The starting design is an antibody Fv whose heavy chain (HC) and light chain (LC) sit against the N-terminal helices and loops of a Tn3 family transposase from Burkholderiaceae. Every structure and outcome here is a computed prediction, and none comes from an assay.

Target sequence: MEHWQLAYLGMRQIPDELNEFELATFFTFSRKERGLIDARRTDLYRLGVGLHIGFVRMTGRTLDAYKQIPKALWSHLSEQLGVDPPGLGTLRSLYGRRTDTLVDHQMLAYQVLGFRPMTEHQRRYVLRWLKEHLSGRPERGQLLHELKRWPYEHRILIAHDRLLKRLIVQGRPGRRSRADRYAGTRLWRIDAG

Starting design: VH: EVQLVESGGGLVQPGGSLRLSCAASGFTFGGLGMHWVRQAPGKGLEWVASILNDGSLKYYADSVKGRFTISADTSKNTAYLQMNSLRAEDTAVYYCARVGFGGEFKYWGQGTLVTVSS VL: DIQMTQSPSSLSASVGDRVTITCRASQSISSYLAWYQQKPGKAPKLLIYSASTLQSGVPSRFSGSRSGTDFTLTISSLQPEDFATYYCQQYKSLHFTFGQGTKVEIK

Backbone model:
């Protein structure tokens, strides 16, 4: 089954260019999302939360690579939200100085979209699924696609590529004893693009 | 496998109305939505309308704005095109389409013919 | 709206010929251009997107290129199954527009 969004899933950065379709599809907000955005105290916070919402919608990941934002995207957000755009350096300064604000904006974004970090139960399900499917020696690329598509379809944040590759290794038949020793291991990394 | 199936085409008099349906399978209806593209006999392709996201964003070609309404039932993976005040120039095969990457139309239905004639 | 001017409107070619079809955009569309093949009675088929990226399953004899607002579809060695009508389409704007088409006929 082909996922219509597969080309965007798991991206770590906002693309250098976005067309009007991409801006409308990913960075144009519903009434519910506008309610969340408009409740922020400042225009910078409104722009920031909007940026994070669009990125989660586009990629299934939280945004931490916020230093490269296309002008078309910044203009689109500013026009939609009715704000004068501050310089991008202002956003970088905010998040660099206030890491808790970055985390709050990331959480607000994925929560309004109904996304949640992968639970330990879901992680164990993914490992079991991998063990069942790795016996046929599937191509690594196909497995990485499934580890992006399935979480997104179930509103589960997609883990960092490094973690996904490690899960593939742990799911191999010769690696089952290692996975068993990981009982109670860390949850998916949701913030490492 | 992604499949798009149009239905609802037929013969209608000028000023009449017709409703087209596009049933989708092989994917979950989502942010990329559904699109209608038409082709008059012997002519080229013309984009008609799009519905994006949860159905909250709707866009129309100028030639149909005010007369056509796009809608969707996401629980049924189905998009609709309500066509009112039909004119002879609306005669065409109507395709529904879905984008694959960034706005190009990767998936197309078979088309349904609409004929507007007295 | 962004106008797509496609040329030629038709051409005649023999199997094995190199065929070139062009589209010009009325303003910058970056690389947001697709090429489609359409055979009579069938829906269009995506050949190329992002100006030069070949869609999966499309033969390598098809290629696309961009120079500013000028875009080119090339078929390096025409095959019998390539006789069809070809369309370009911009997707920079939400008001998607197509070229008028190029009919490739057997000589």
């Amino acid at each position: 089954m082909e996922h219509w969004q597969l080309a965007y899933l798991g991206m770590r950065q906002i693309p250098d260019e976005l067309n009007e379709f991409e801006l409308a599809t990913f960075f144009t907000f519903s009434r519910k999302e506008r309610g969340l955005i408009d409740a922020r105290r400042t225009d910078l916070y409104r722009l920031g939360v909007g940026l994070h919402i669009g990125f989660v919608r586009m990629t299934g990941r939280t945004l931490d690579a916020y230093k490269q934002i296309p002008k078309a995207l910044w203009s689109h957000l500013s026009e939609q939200l009715g704000v004068d755009p501050p310089g991008l350096g202002t956003l970088r300064s905010l998040y660099g100085r206030r890491t808790d604000t970055l985390v709050d904006h990331q959480m607000l974004a994925y929560q309004v979209l109904g996304f949640r970090p992968m639970t330990e139960h879901q992680r164990r399900y993914v490992l079991r699924w991998l063990k069942e499917h790795l016996s046929g020696r599937p191509e690594r690329g196909q497995l990485l696609h499934e580890l992006k598509r399935w979480p997104y379809e179930h509103r589960i944040l997609i883990a960092h590529d490094r973690l996904l590759k490690r899960l593939i290794v742990q799911g191999r038949p010769g690696r089952r004893s290692r996975a068993d020793r990981y009982a109670g291991t860390r949850l998916w990394r949701i913030d490492a693009g | 496998e992604v499949q798009l199936v149009e239905s609802g085409g037929g013969l209608v008099q000028p000023g009449g109305s017709l409703r087209l349906s596009c049933a989708a399978s092989g994917f979950t209806f989502g942010g990329l939505g559904m699109h209608w593209v038409r082709q008059a006999p012997g002519k080229g392709l013309e984009w008609v309308a799009s519905i994006l996201n949860d159905g909250s964003l709707k866009y129309y070609a100028d030639s149909v704005k005010g007369r056509f309404t796009i809608s969707a039932d996401t629980s049924k993976n189905t998009a609709y095109l309500q066509m009112n005040s039909l004119r002879a120039e609306d005669t065409a095969v109507y395709y529904c389409a879905r984008v694959g990457f960034g706005g190009e139309f990767k998936y197309w239905g078979q088309g349904t013919l609409v004929t507007v004639s007295s | 709206d962004i106008q797509m001017t496609q040329s030629p409107s038709s051409l005649s070619a023999s199997v094995g010929d190199r065929v070139t079809i062009t589209c010009r955009a009325s303003q910058s569309i970056s690389s947001y251009l697709a090429w489609y093949q359409q055979k009579p009675g069938k829906a269009p088929k995506l050949l190329i997107y992002s100006a030069s990226t070949l869609q999966s399953g499309v033969p390598s004899r098809f290629s696309g290129s961009r120079s500013g607002t000028d875009f080119t579809l090339t078929i390096s060695s025409l095959q019998p199954e390539d006789f069809a009508t070809y369309y370009c389409q911009q997707y920079k704007s939400l008001h998607f527009t197509f070229g008028q088409g190029t009919k490739v006929e057997i000589k």

Numbering runs sequentially along each chain, not by an antibody scheme, and residues without an HC or LC label belong to the target.

The heavy chain makes mostly nonpolar contacts. HC L32 rests against W4 and F21, HC V99 against F21, HC F101 against A7 and HC L57 against T28, while the backbone of HC G102 hydrogen-bonds to N19. The light chain follows the polar stretch from E17 to E22, with LC S30 and LC Y32 near its beginning and LC residues 91 to 94 hydrogen-bonding to N19 and E20. This design is the first running best.

What happens when HC R98V and HC F101L are made together in CDR-H3?

Prediction: The pair is predicted to diminish binding sharply. HC R98 has no steady target contact beforehand, while HC F101 touches A7. The variant cannot be placed reliably, so there are no new contacts to read. Losing the ring or the charge could matter, and this trial cannot separate them.

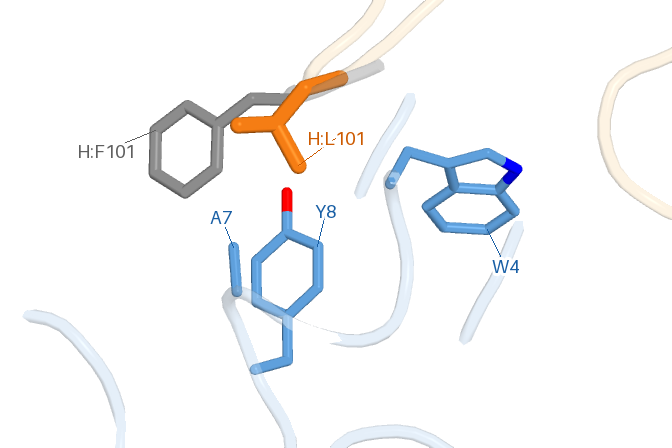
HC F101L near W4, A7 and Y8, with the old side chain gray, the new one orange and target residues blue. The close-ups each come from a single predicted structure, whose polar contacts are dashed; the text counts only contacts that most of the models share.

How does LC L94H, in CDR-L3, fare?

Prediction: This change is predicted to diminish binding greatly. The leucine lies against E20 and F21, and its backbone hydrogen-bonds to E20. With histidine, no dependable arrangement emerges. A rigid, polar ring may fit this spot less well than a flexible chain does.

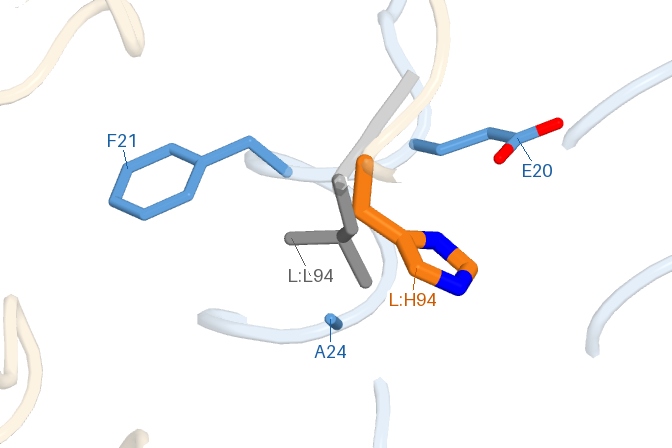
LC L94H with E20, F21 and A24.

What does LC Y32W do in CDR-L1?

Prediction: It is predicted to boost binding. Tyrosine hydrogen-bonds to E22 and the backbone of E17 and N19, and touches L18 and N19. Tryptophan gives up those bonds but spreads across E17, L18 and N19, and HC F101 gains contact with Y8. Broad coverage of this loop seems worth more than bonds that water could also supply. The change joins the running best.

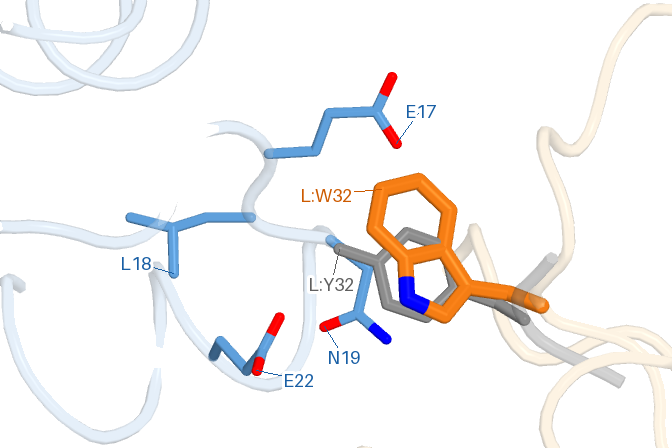
LC Y32W with E17, L18, N19 and E22.

What about HC G102D, in CDR-H3?

Prediction: A large drop in binding is predicted. Glycine hydrogen-bonds to N19 through its backbone, and the aspartate variant has no trustworthy placement. In this setting, the added charge may sit poorly near E22, or the loop may rely on glycine's flexibility.

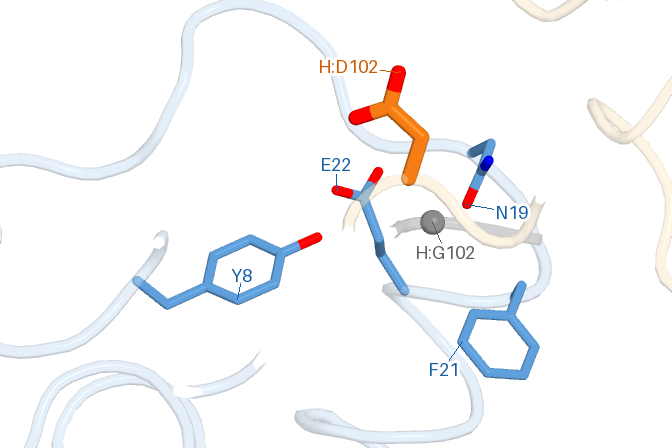
HC G102D laid onto the earlier design's pose, with Y8, N19, F21 and E22.

What follows from HC S56R in CDR-H2 together with HC G100L in CDR-H3?

Prediction: Together they are predicted to boost binding. The serine has no lasting contact, whereas arginine reaches the backbone of T28 and F29 with hydrogen bonds and leans on S30. The glycine only grazes H3 and W4, whereas leucine settles against H3. Both add contact, so neither can take sole credit, and both are carried forward.

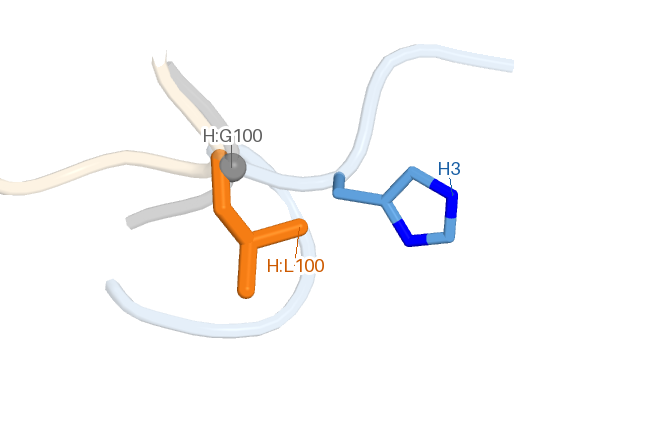
HC G100L beside H3.

What if HC G102D is now paired with HC E104Q in the same loop?

Prediction: The combination is predicted to boost binding. HC D102 retains the backbone bond to N19 and adds contact with E22, despite their like charges. HC position 104 has no steady contact as either residue. Removing its charge may offset the new one, but HC R56 and HC L100 have also arrived since aspartate was last tried, so the reason for the reversal is uncertain. Both changes enter the running best.

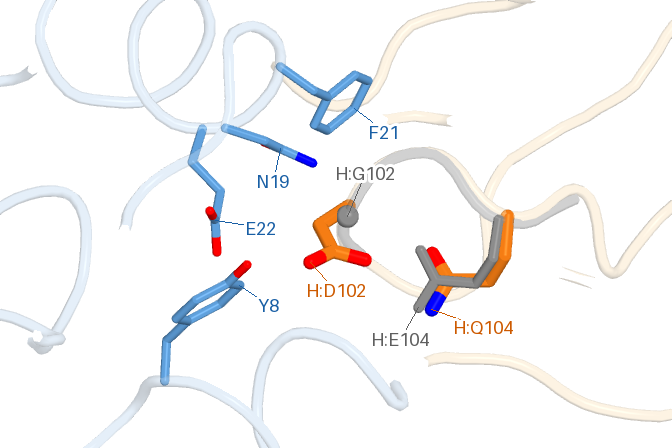
HC G102D and HC E104Q with Y8, N19, F21 and E22.

How do HC D102I and, in CDR-L3, LC F96M work together?

Prediction: They are predicted to diminish binding. Isoleucine keeps the N19 bond and touches Y8 and E22 without repulsion, and methionine engages F21, which the phenylalanine only skims. Yet HC L32, HC L52 and HC V99 all lose F21. The new contacts apparently do not repay the disruption of that hydrophobic cluster.

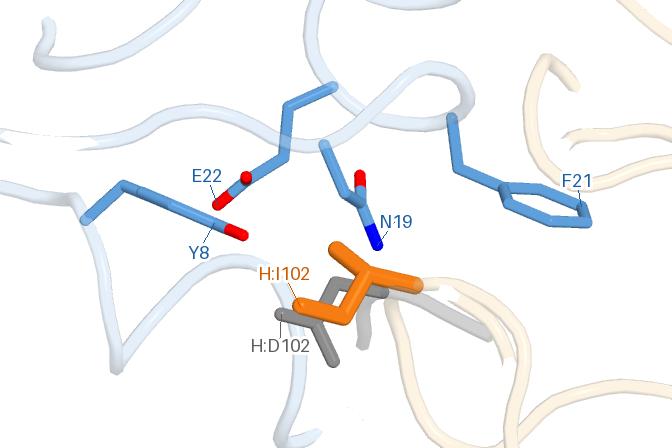
HC D102I with Y8, N19, F21 and E22.

What comes of HC D102N with LC Y91V in CDR-L3?

Prediction: These changes are predicted to diminish binding steeply. Both positions keep their backbone bonds to N19, but HC N102 leaves E22. Elsewhere, the HC R98 salt bridge to E2, the HC R56 bond to F29 and the HC L100 contact with H3 disappear. LC L94 gains A24, but HC R56 nears the like-charged R57. Such scattered effects suggest that the whole binder shifts.

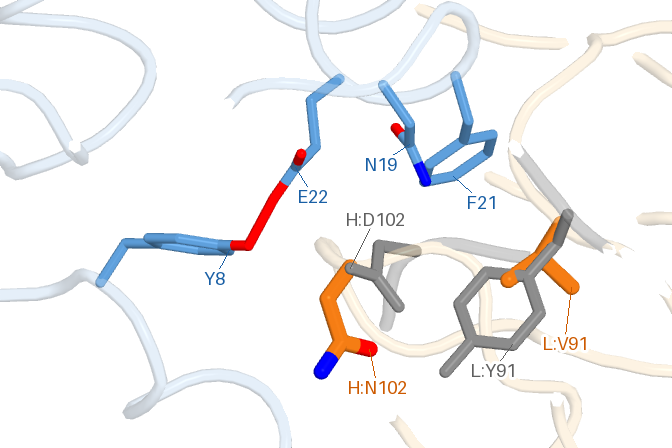
HC D102N and LC Y91V with Y8, N19, F21 and E22.

What about HC G103T in CDR-H3 and LC S93K in CDR-L3?

Prediction: The pair is predicted to diminish binding markedly. Threonine loses glycine's faint contact with F21. Lysine lies along E20 without forming a salt bridge, replacing serine's hydrogen bond. The bonds from HC D102 to N19 and HC R56 to F29 also go. Placing opposite charges side by side does not guarantee that they pair.

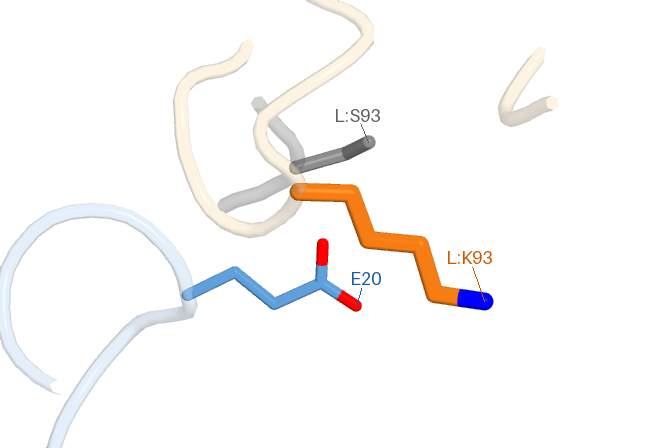
LC S93K beside E20.

How do the neighbouring changes LC Y91N and LC K92R fare?

Prediction: They are predicted to diminish binding. LC position 91 still bonds to N19 and LC position 92 to E20, both through the backbone, so the contacts do not explain the loss. The tyrosine ring may support the loops from within, since both pairs that remove it fare poorly.

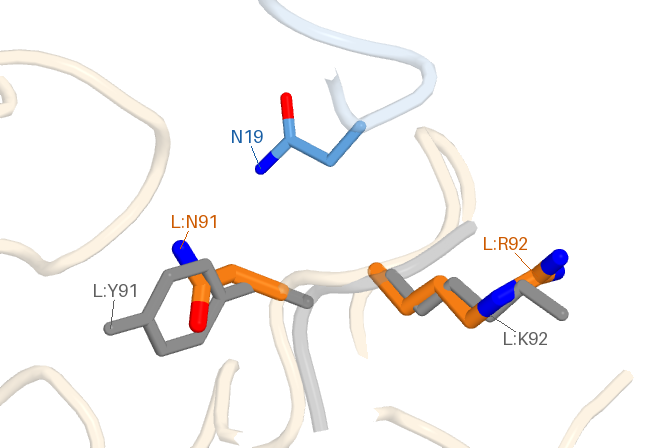
LC K92R and LC Y91N near N19.

What happens with HC H35Y in CDR-H1 and HC L57F in CDR-H2?

Prediction: Binding is predicted to diminish substantially. HC position 35 only brushes F21 either way. HC L57 spans A24 and T28, while phenylalanine keeps only T28, and HC D102 gains contact with F21. Either larger ring might disturb the fit, though these modest differences hardly account for so large a fall.

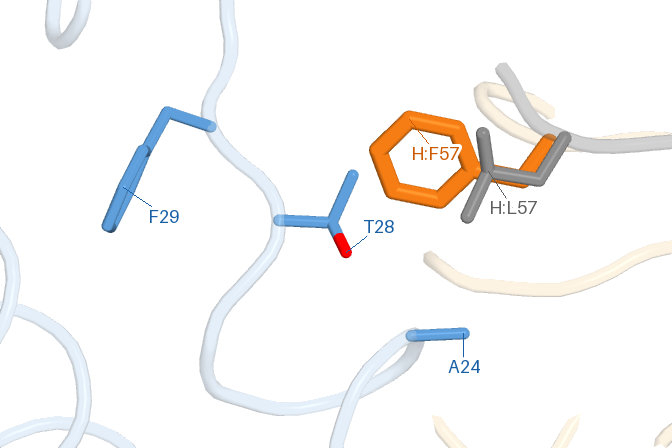
HC L57F with A24, T28 and F29.

What if HC D102N is combined with LC L94R?

Prediction: The pair is predicted to leave binding about the same. Asparagine keeps the N19 bond and replaces repulsion from E22 with a hydrogen bond. Arginine retains the backbone bond to E20 and adds a salt bridge, but gives up leucine's contact with F21. HC Y59 gains A24, while HC R56 approaches R57. Gains and losses may cancel, and the running best stays.

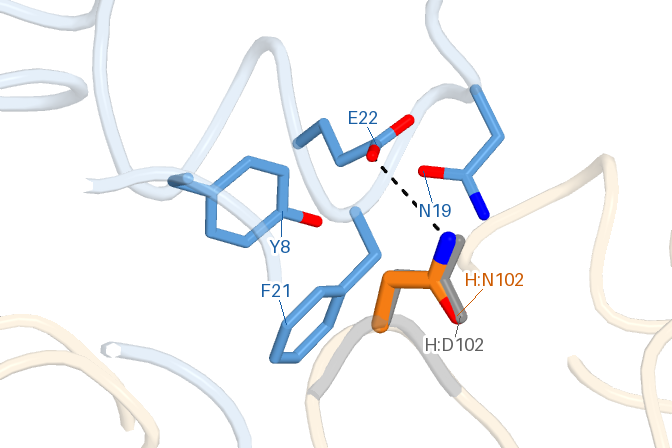
HC D102N with Y8, N19, F21 and E22.

What does HC R98L do by itself?

Prediction: It is predicted to diminish binding. In the running best, this arginine forms a salt bridge with E2, whereas leucine makes no steady contact. The HC R56 bond to F29 is lost too. This single change suggests that the long, positive side chain matters, through E2 or by steadying CDR-H3.

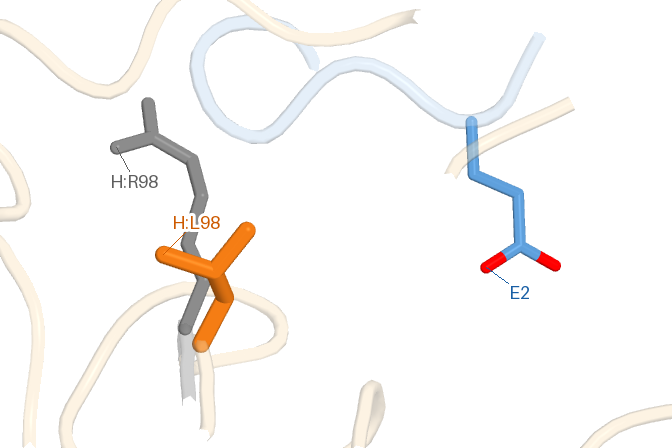
HC R98L near E2.

How about HC L32M, in CDR-H1?

Prediction: Binding is predicted to be essentially unchanged. Like leucine, methionine nestles against W4 and F21, and it also reaches F26. This aromatic patch seems to accept either nonpolar chain, with no clear reward for the extra reach. Leucine stays.

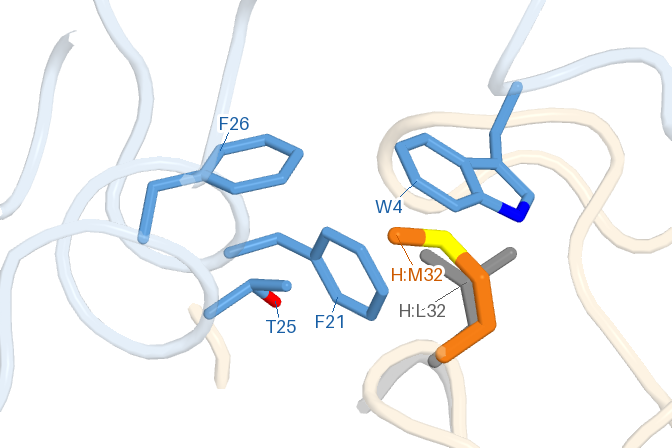
HC L32M with W4, F21, T25 and F26.

What results from HC D102G together with LC W32S?

Prediction: The two are predicted to diminish binding severely. Glycine keeps the N19 bond but loses contact with E22. Serine merely grazes N19, where tryptophan covers E17 through N19. LC S93 loses its bond to E20, and a new bond from the HC F101 backbone to Y8 apparently cannot compensate.

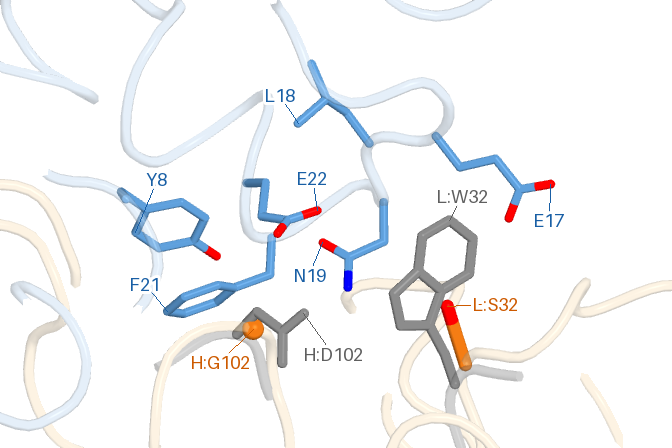
HC D102G and LC W32S with Y8, E17, L18, N19, F21 and E22.

And what does LC W32S do alone?

Prediction: It is predicted to diminish binding, though less than the pair does. Coverage of E17 through N19 and the LC S93 bond to E20 are again lost. HC N53 gains bonds to the backbone of T25 and T28, but HC R56 loses F29 and nears R57. The large ring evidently matters, and the milder fall suggests that HC D102 helps in this setting.

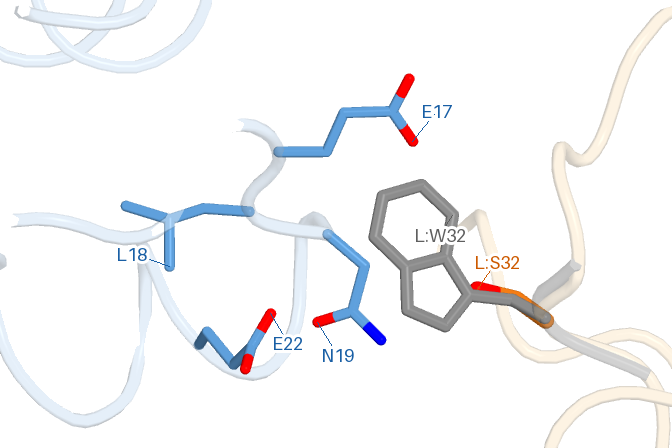
LC W32S with E17, L18, N19 and E22.

How do HC F101M in CDR-H3 and LC S30N in CDR-L1 fare?

Prediction: Together they are predicted to diminish binding. Phenylalanine spans W4, A7 and Y8, while methionine holds only Y8, and HC L100 slips off H3. Asparagine preserves serine's hydrogen bond to E17. The missing ring is the likelier cause, although it is not tested alone.

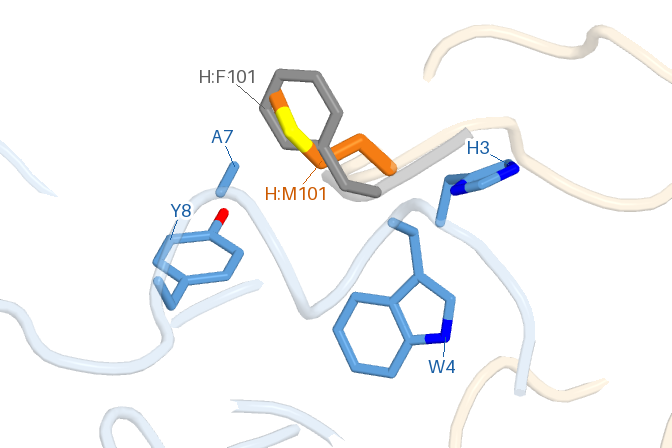
HC F101M with H3, W4, A7 and Y8.

The overall best carries LC Y32W, HC S56R, HC G100L, HC G102D and HC E104Q. It is predicted to bind far better than the start, with a confidently modelled interface.

Final design: VH: EVQLVESGGGLVQPGGSLRLSCAASGFTFGGLGMHWVRQAPGKGLEWVASILNDGRLKYYADSVKGRFTISADTSKNTAYLQMNSLRAEDTAVYYCARVLFDGQFKYWGQGTLVTVSS VL: DIQMTQSPSSLSASVGDRVTITCRASQSISSWLAWYQQKPGKAPKLLIYSASTLQSGVPSRFSGSRSGTDFTLTISSLQPEDFATYYCQQYKSLHFTFGQGTKVEIK

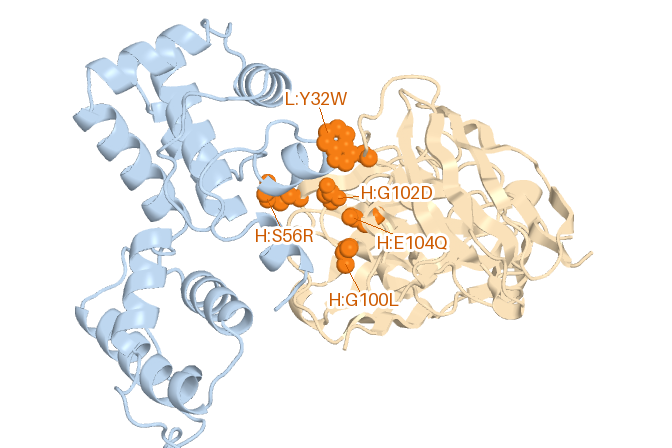
The whole final complex, with the target pale blue, the binder pale orange and side chains that differ from the start as orange spheres.

So what does this target want from a binder? The predictions favor a nonpolar core, with HC L32 (or methionine), HC L52, HC V99 and LC L94 around F21. They favor a ring at HC position 101 across W4, A7 and Y8, and leucines at HC positions 100 and 57 against H3 and the A24/T28 patch. On the E17 to N19 loop, they prefer tryptophan at LC position 32 to tyrosine or serine.

Around that core, the favored design has HC R98 paired with E2, HC R56 reaching the F29 backbone, LC S30 and LC S93 bonding to E17 and E20, and backbone bonds to N19 and E20. Aspartate at HC position 102 is favored only in the later setting that includes HC Q104.

The predictions argue against histidine at LC position 94, leucine at HC position 98 and loosening the cluster around F21. They also caution against removing the rings of HC F101 and LC Y91 or adding bulk at HC positions 35, 57 and 103, although that evidence comes only from paired changes.